Fitting a nanobody to a DUF4258 protein

A surface that mixes leucines and isoleucines with charged side chains and exposed backbone poses an awkward chemical problem. A binder has to cover the greasy parts while offering partners to any polar groups it takes out of water. This was the task for a nanobody directed at a DUF4258 domain-containing protein from Paenibacillaceae. All structures and binding effects described here were computed, not measured.

Target sequence: MNYRQDNWPYELDCIRKGITGEEGYLTDISRHYTDDRLEMRGFDRTDIACAILTGIIVEGYSPEANRVRSSRSSGLVAPSRCILGRSLKGEWFIVVVGLVSTRNFHVITCTQTSYRHQQMIAKLENNLGEQ

Starting nanobody: EVQLVESGGGLVQAGGSLRLFCAASGFTISTFAVAWLRQAPGKRREWVAMILTDGSTYYADSVKDRFTISRDNAKNTVSLQMNSLKPEDTAIYFCAAVREAGEPSPKDAAHWGQGTQVTVSS

Modelled complex:
Amino acid sequence: MNYRQDNWPYELDCIRKGITGEEGYLTDISRHYTDDRLEMRGFDRTDIACAILTGIIVEGYSPEANRVRSSRSSGLVAPSRCILGRSLKGEWFIVVVGLVSTRNFHVITCTQTSYRHQQMIAKLENNLGEQ
Amino acid sequence: EVQLVESGGGLVQAGGSLRLFCAASGFTISTFAVAWLRQAPGKRREWVAMILTDGSTYYADSVKDRFTISRDNAKNTVSLQMNSLKPEDTAIYFCAAVREAGEPSPKDAAHWGQGTQVTVSS
Repeated sequence: MNYRQDNWPYELDCIRKGITGEEGYLTDISRHYTDDRLEMRGFDRTDIACAILTGIIVEGYSPEANRVRSSRSSGLVAPSRCILGRSLKGEWFIVVVGLVSTRNFHVITCTQTSYRHQQMIAKLENNLGEQ
Repeated sequence: EVQLVESGGGLVQAGGSLRLFCAASGFTISTFAVAWLRQAPGKRREWVAMILTDGSTYYADSVKDRFTISRDNAKNTVSLQMNSLKPEDTAIYFCAAVREAGEPSPKDAAHWGQGTQVTVSS
């Protein structure tokens, strides 16, 4: 879950460019989720944009790892990144982004944080308290 | 008491300008990312602009080059300058202060304003 971790800051910048509509970049939220699906998970497009613009990449998976983890991934050849961020109401959640190309990104899903993310959040908050 | 308060809304003709303000009391806004959002009647909430703690700014395509978000830490405020307004910009505008991941402050809560109405007539 640390696939190409050295590239994550650069990749996140590119994903953000796709959110803001910079020429040549696309981060597609609407093509992979209807508003109904997002509302069922408790997060809308605005929450996802906020999390991408204010969050960090915490996990990265190869195309091979993605194929093994999901039966649907037999058609998914893209690597993915998990972004830990906050909704506009301040709730921590995960945005899963597929890296279709260096400038083309698809939001695959968003999910609740897991136990390991809770430990990451606690560590981040402790580091903030050191200052 | 912790509060965010929006102001500066009103009625304006198409092509006109307004400046919105988001004022924080009871906490220091400089340690938060601040977003402006809007919601028109019968429409879903959408993001408009965001300014991060490092000063980086982001804009939705629909407002890019017309709106400018800025931060005044001395006044504990964030503002949104809205130029070349269109009837499509008619909405209630909200500000939200949201903690960035890896932020230096331990505070976890997002803070919300009540909103300010912007009405752009044709």

Numbering runs sequentially along each chain, with no antibody scheme, and every edit is in the nanobody. At the start, its framework residues L37, W47 and W112 covered hydrophobic patches, while its R45 formed salt bridges with target D44 and D47. CDR2 lay against target helices, and CDR3 reached target T54, R86 and W92.

The first variant, A35F, was predicted to bind far more weakly than the parent sequence, meaning the best design so far. In CDR1, A35 had only grazed target L88. With phenylalanine, no reliable pose emerged, perhaps because a rigid ring could not fit there.

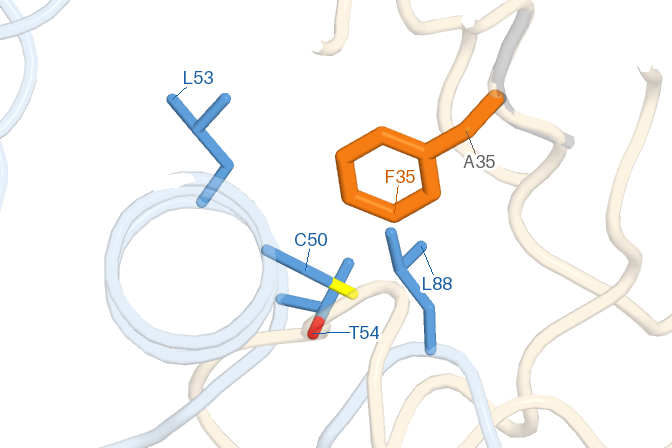
A35F overlaid on the parent pose near target C50, L53, T54 and L88, with the old side chain gray, the new one orange and target residues blue. Each close-up shows one of several predicted models, with close polar atoms joined by dashes; some don't hold up in repeat predictions, and the text doesn't count them.

Variant A33Q/M50Y behaved as a severely compromised binder in the predictions. In CDR2, M50 had rested against target C50, L53 and T54, while A33 in CDR1 brushed that threonine. No dependable complex was found, and either larger side chain could have crowded this patch.

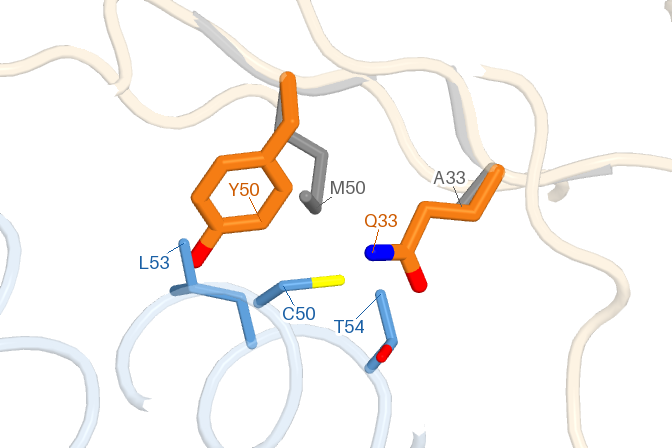
A33Q/M50Y on the parent pose, with target C50, L53 and T54.

Benchmarked against the parent sequence, L52V/G102A ranked lower for predicted binding. L52 in CDR2 had skimmed target L53 and T54, and G102 in CDR3 had skimmed target L124. Such light contacts did not explain why the pose became uncertain.

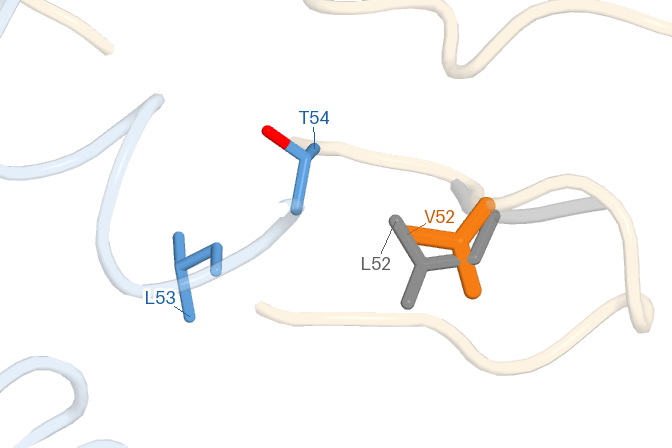
L52V on the parent pose, with target L53 and T54.

For K107H, computed binding was much weaker than that of the parent sequence. This CDR3 lysine had no lasting target contact, yet the variant could not be placed reliably. An indirect effect on loop shape is one possibility.

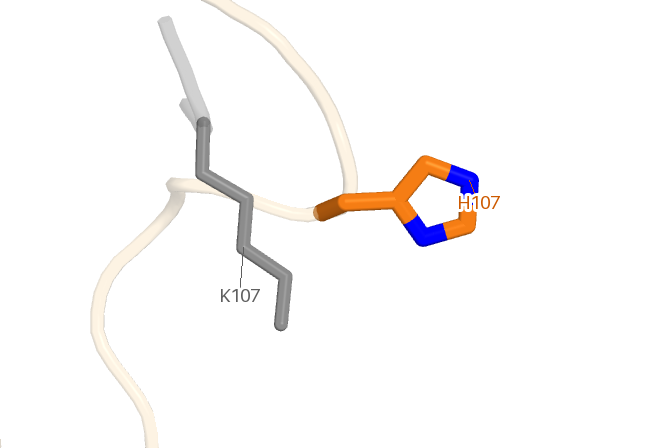
K107H on the parent pose, with no target residue close enough to draw.

Variant A33T was modelled as a much poorer binder, with no trustworthy pose. Since even this modest enlargement hurt on its own, the space between CDR1 and target T54 may suit only a very small side chain.

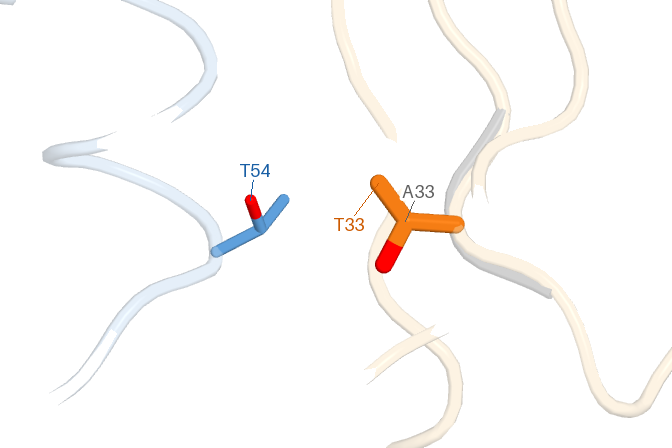
A33T on the parent pose, beside target T54.

Compared with the parent sequence, L52V/Y59M ranked higher for predicted binding, and both edits were carried forward. These CDR2 positions kept their faint contacts, 52 with target L53 and T54, and 59 with target T20. Elsewhere, binder K64 gained a hydrogen bond to the backbone of target G21, and binder A109 settled against target G90. The benefit looked indirect and could not be assigned to either edit.

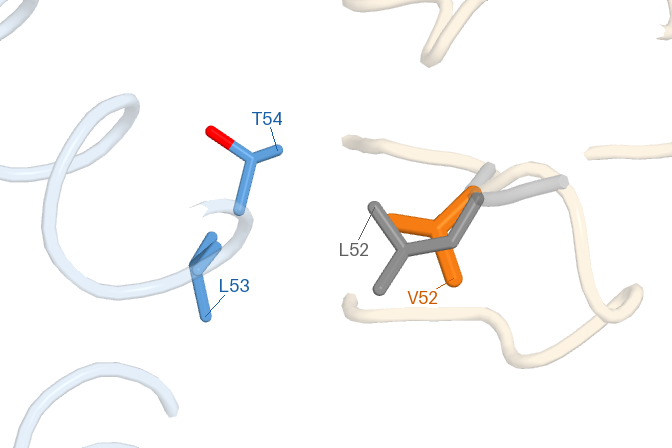
L52V beside target L53 and T54.

The predicted binding of R99G/P104N was far weaker than that of the new parent sequence, and its pose was unresolved. In CDR3, R99 had leaned on target R86 and hydrogen-bonded to it through its own backbone, while P104 grazed target L128. Adding glycine and removing proline may both have loosened the loop.

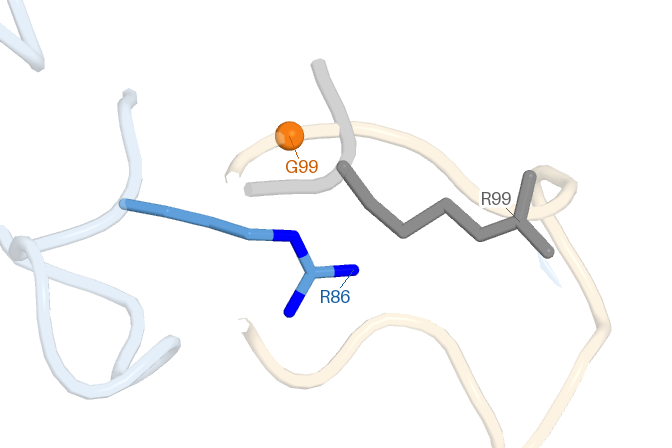
R99G on the parent pose, with target R86.

Variant P106S/A110G came out of the calculations badly compromised, lacking a credible pose. In CDR3, P106 had made no steady contact, but A110 had sat against target K89. Losing that methyl group, or the stiffness of the proline, could account for the drop.

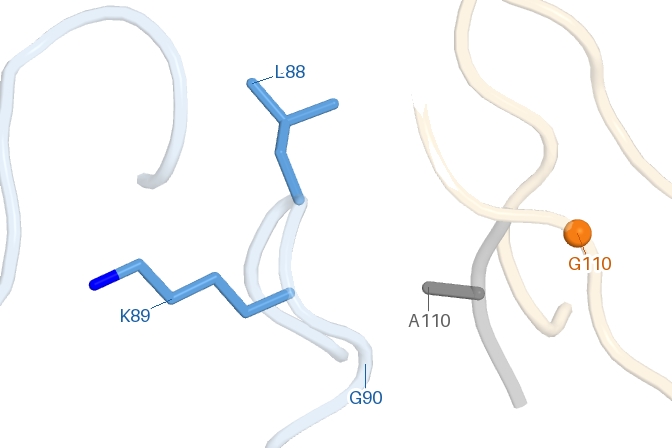
A110G on the parent pose, with target L88, K89 and G90.

Against the parent sequence, R99W/G102L ranked far lower for predicted binding. Binder R99 had engaged target R86, and binder G102 had just reached target L128. No convincing pose remained, possibly because the loop could not house the added bulk.

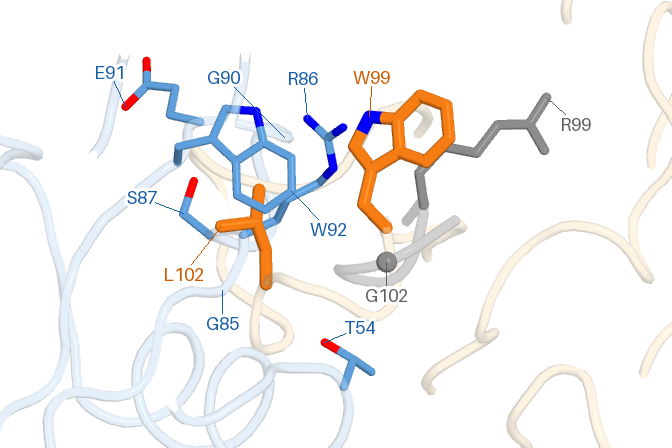
R99W/G102L on the parent pose, with target residues including T54, R86 and W92.

With E103V, modelled binding was stronger than that of the parent sequence, and the edit was kept. The CDR3 glutamate had brushed target L128, whereas valine lightly touched both that leucine and target R86. An uncharged side chain may be easier to hold beside a leucine, though these contacts were too slight to settle the cause.

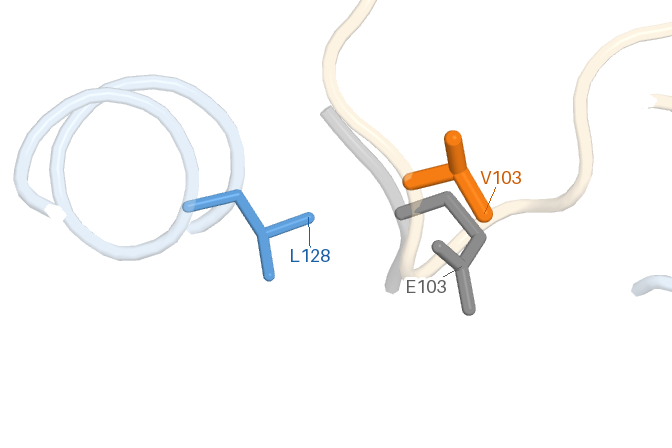
E103V beside target L128.

Variant Y58L/G102N behaved as a much worse binder in the model. In CDR2, leucine kept the tyrosine's contacts with target T20 and L53 and added target I19, while position 102 lost touch with target L128. However, binder R45, W47 and M50 lost packing against target T46, I19 and T54, respectively, suggesting a poorer overall fit.

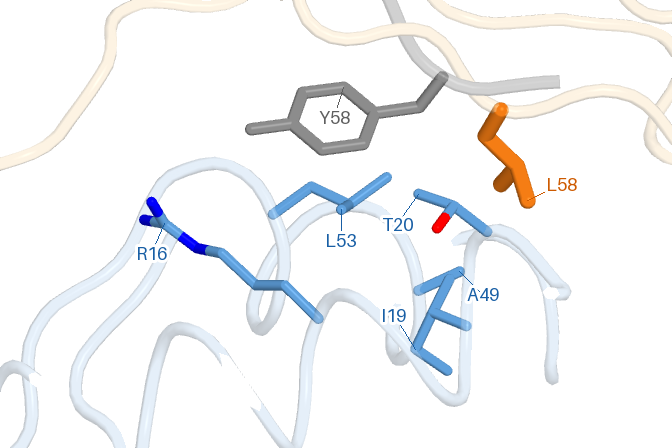
Y58L among target R16, I19, T20, A49 and L53.

Set beside the parent sequence, Y58T/S105N ranked far lower for computed binding. Threonine hydrogen-bonded to the backbone of target I19 but no longer covered target L53. In CDR3, asparagine gave up the serine's hydrogen bonds to target R86 and E125. The nanobody shifted and its R45 released target T46, so the new bond apparently could not repay the losses.

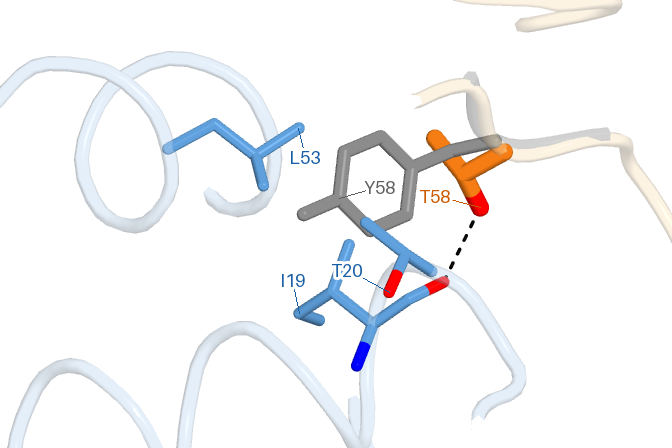
Y58T with target I19, T20 and L53, the old binder overlaid on the new pose.

Binding of Y58N/E100R was predicted to be weaker than that of the parent sequence. Asparagine still met target T20 and L53. In CDR3, E100 had rested on target T54, whereas arginine hydrogen-bonded to the backbones of target T54 and Q131 and lay against target W92. The loop gained other contacts too, but binder V98 and R99 stopped packing against target R86. The new contacts may have been worth less than those they displaced.

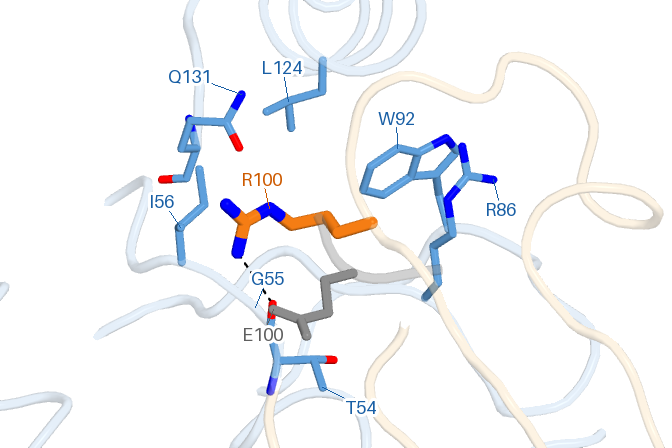
E100R with target residues including T54, R86, W92 and Q131.

Variant V52L/D108E behaved as an improved binder in the predictions and became the parent sequence. Restoring the original leucine added only a glancing contact with target R16, and CDR3 position 108 had no stable target contact before or after. The contacts left this gain unexplained.

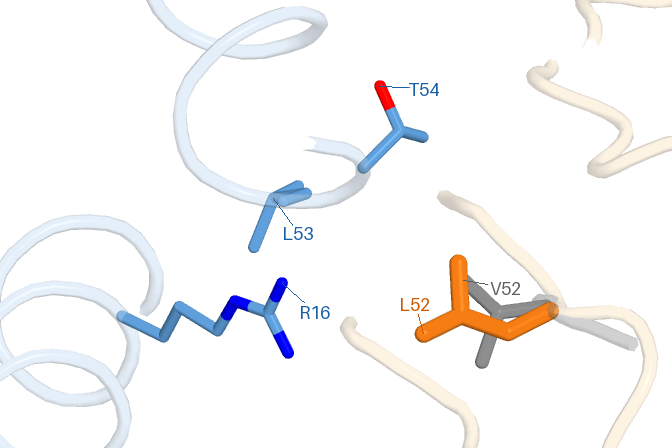
V52L near target R16, L53 and T54.

Relative to that parent sequence, A33H/G102W ranked far lower for predicted binding. Both positions went from marginal contact to real packing, histidine against target T54 and tryptophan against target W92, I121 and E125. But the pose moved, and binder R45 lost its salt bridges to target D44 and D47 and its hydrogen bond to target T46. The added bulk probably levered the framework out of place.

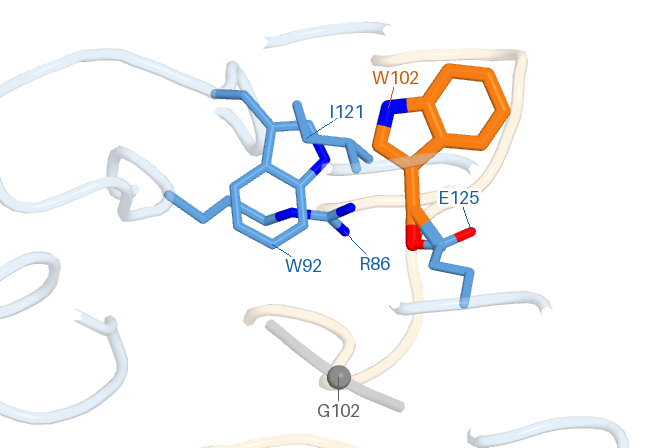
G102W with target R86, W92, I121 and E125, the old binder overlaid on the new pose.

For A35M/L52V, computed binding was about on par with that of the parent sequence, which was retained. Methionine packed against target A49, C50 and L88, while valine gave up the faint contact with target R16. A flexible chain seemingly fitted at position 35 where phenylalanine had not, although the pair brought no clear gain.

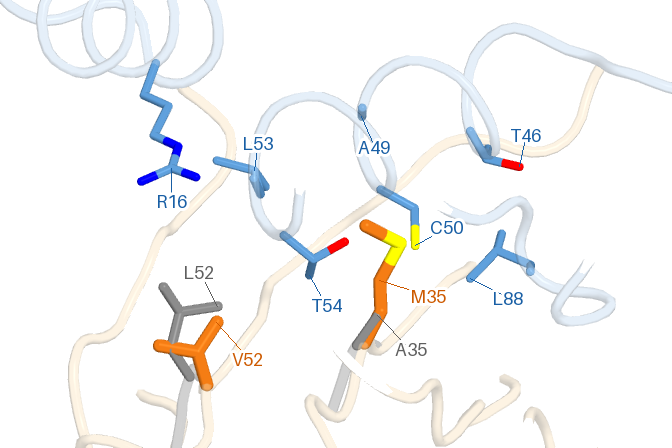
A35M/L52V with target residues including R16, A49, C50, L53 and L88.

Variant V98Y/S105G was modelled as a heavily compromised binder. In CDR3, V98 had nestled among target C50, R86 and L88. Tyrosine traded target R86 for T54, and position 105 exchanged a light touch on target E125 for one on G129. Binder R44 lost its salt bridge to target D35 and binder R45 lost hold of target T46, hinting that the loop edits had disturbed the framework's seating.

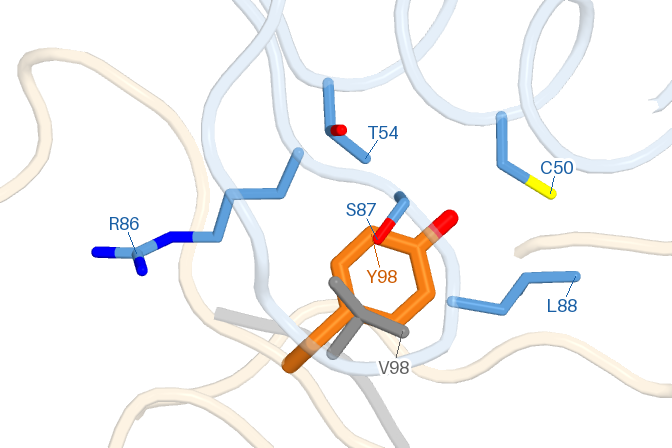
V98Y among target C50, T54, R86, S87 and L88.

Benchmarked against the parent sequence, V98D ranked far lower for predicted binding and yielded no reliable pose. Although target R86 offered a positive charge nearby, the valine had also touched target C50 and L88. Burying a carboxylate against those nonpolar groups was probably too costly.

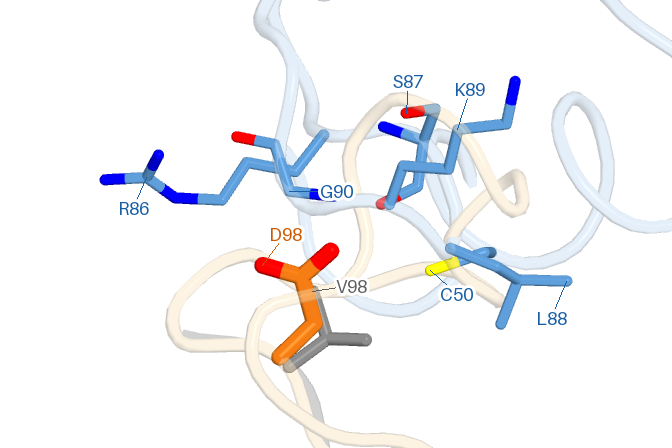
V98D on the parent pose, with target residues including C50, R86 and L88.

The best design overall was Y59M/E103V/D108E, with position 52 back to leucine. Its predicted binding ranked far above the start, and its interface was modelled with confidence.

Final nanobody: EVQLVESGGGLVQAGGSLRLFCAASGFTISTFAVAWLRQAPGKRREWVAMILTDGSTYMADSVKDRFTISRDNAKNTVSLQMNSLKPEDTAIYFCAAVREAGVPSPKEAAHWGQGTQVTVSS

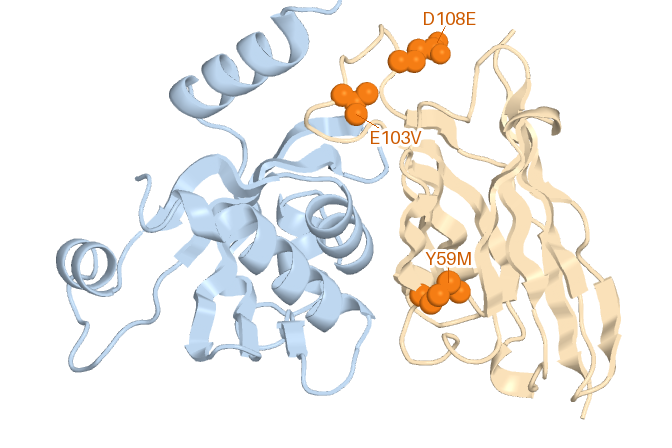
The final complex, with the target pale blue, the binder pale orange and Y59M/E103V/D108E as orange spheres.

The predictions favored a binder that preserves its central contacts. That means hydrophobic L37, W47, M50, V98 and W112 over target I19, C50, L53 and L88, and positively charged R44 and R45 facing target D35, D44 and D47. It also means a CDR3 that lets the backbones of R99 and A101 bond to target R86 and T54. Binder Y58 and G102 seem worth keeping, although they were only replaced alongside other edits.

The predicted gains came from edits at the margins, where side chains hardly met the target. The changes to avoid were a larger residue at binder position 33, phenylalanine at 35, a negative charge at 98, histidine at 107, and any new contact bought by unseating the framework arginines.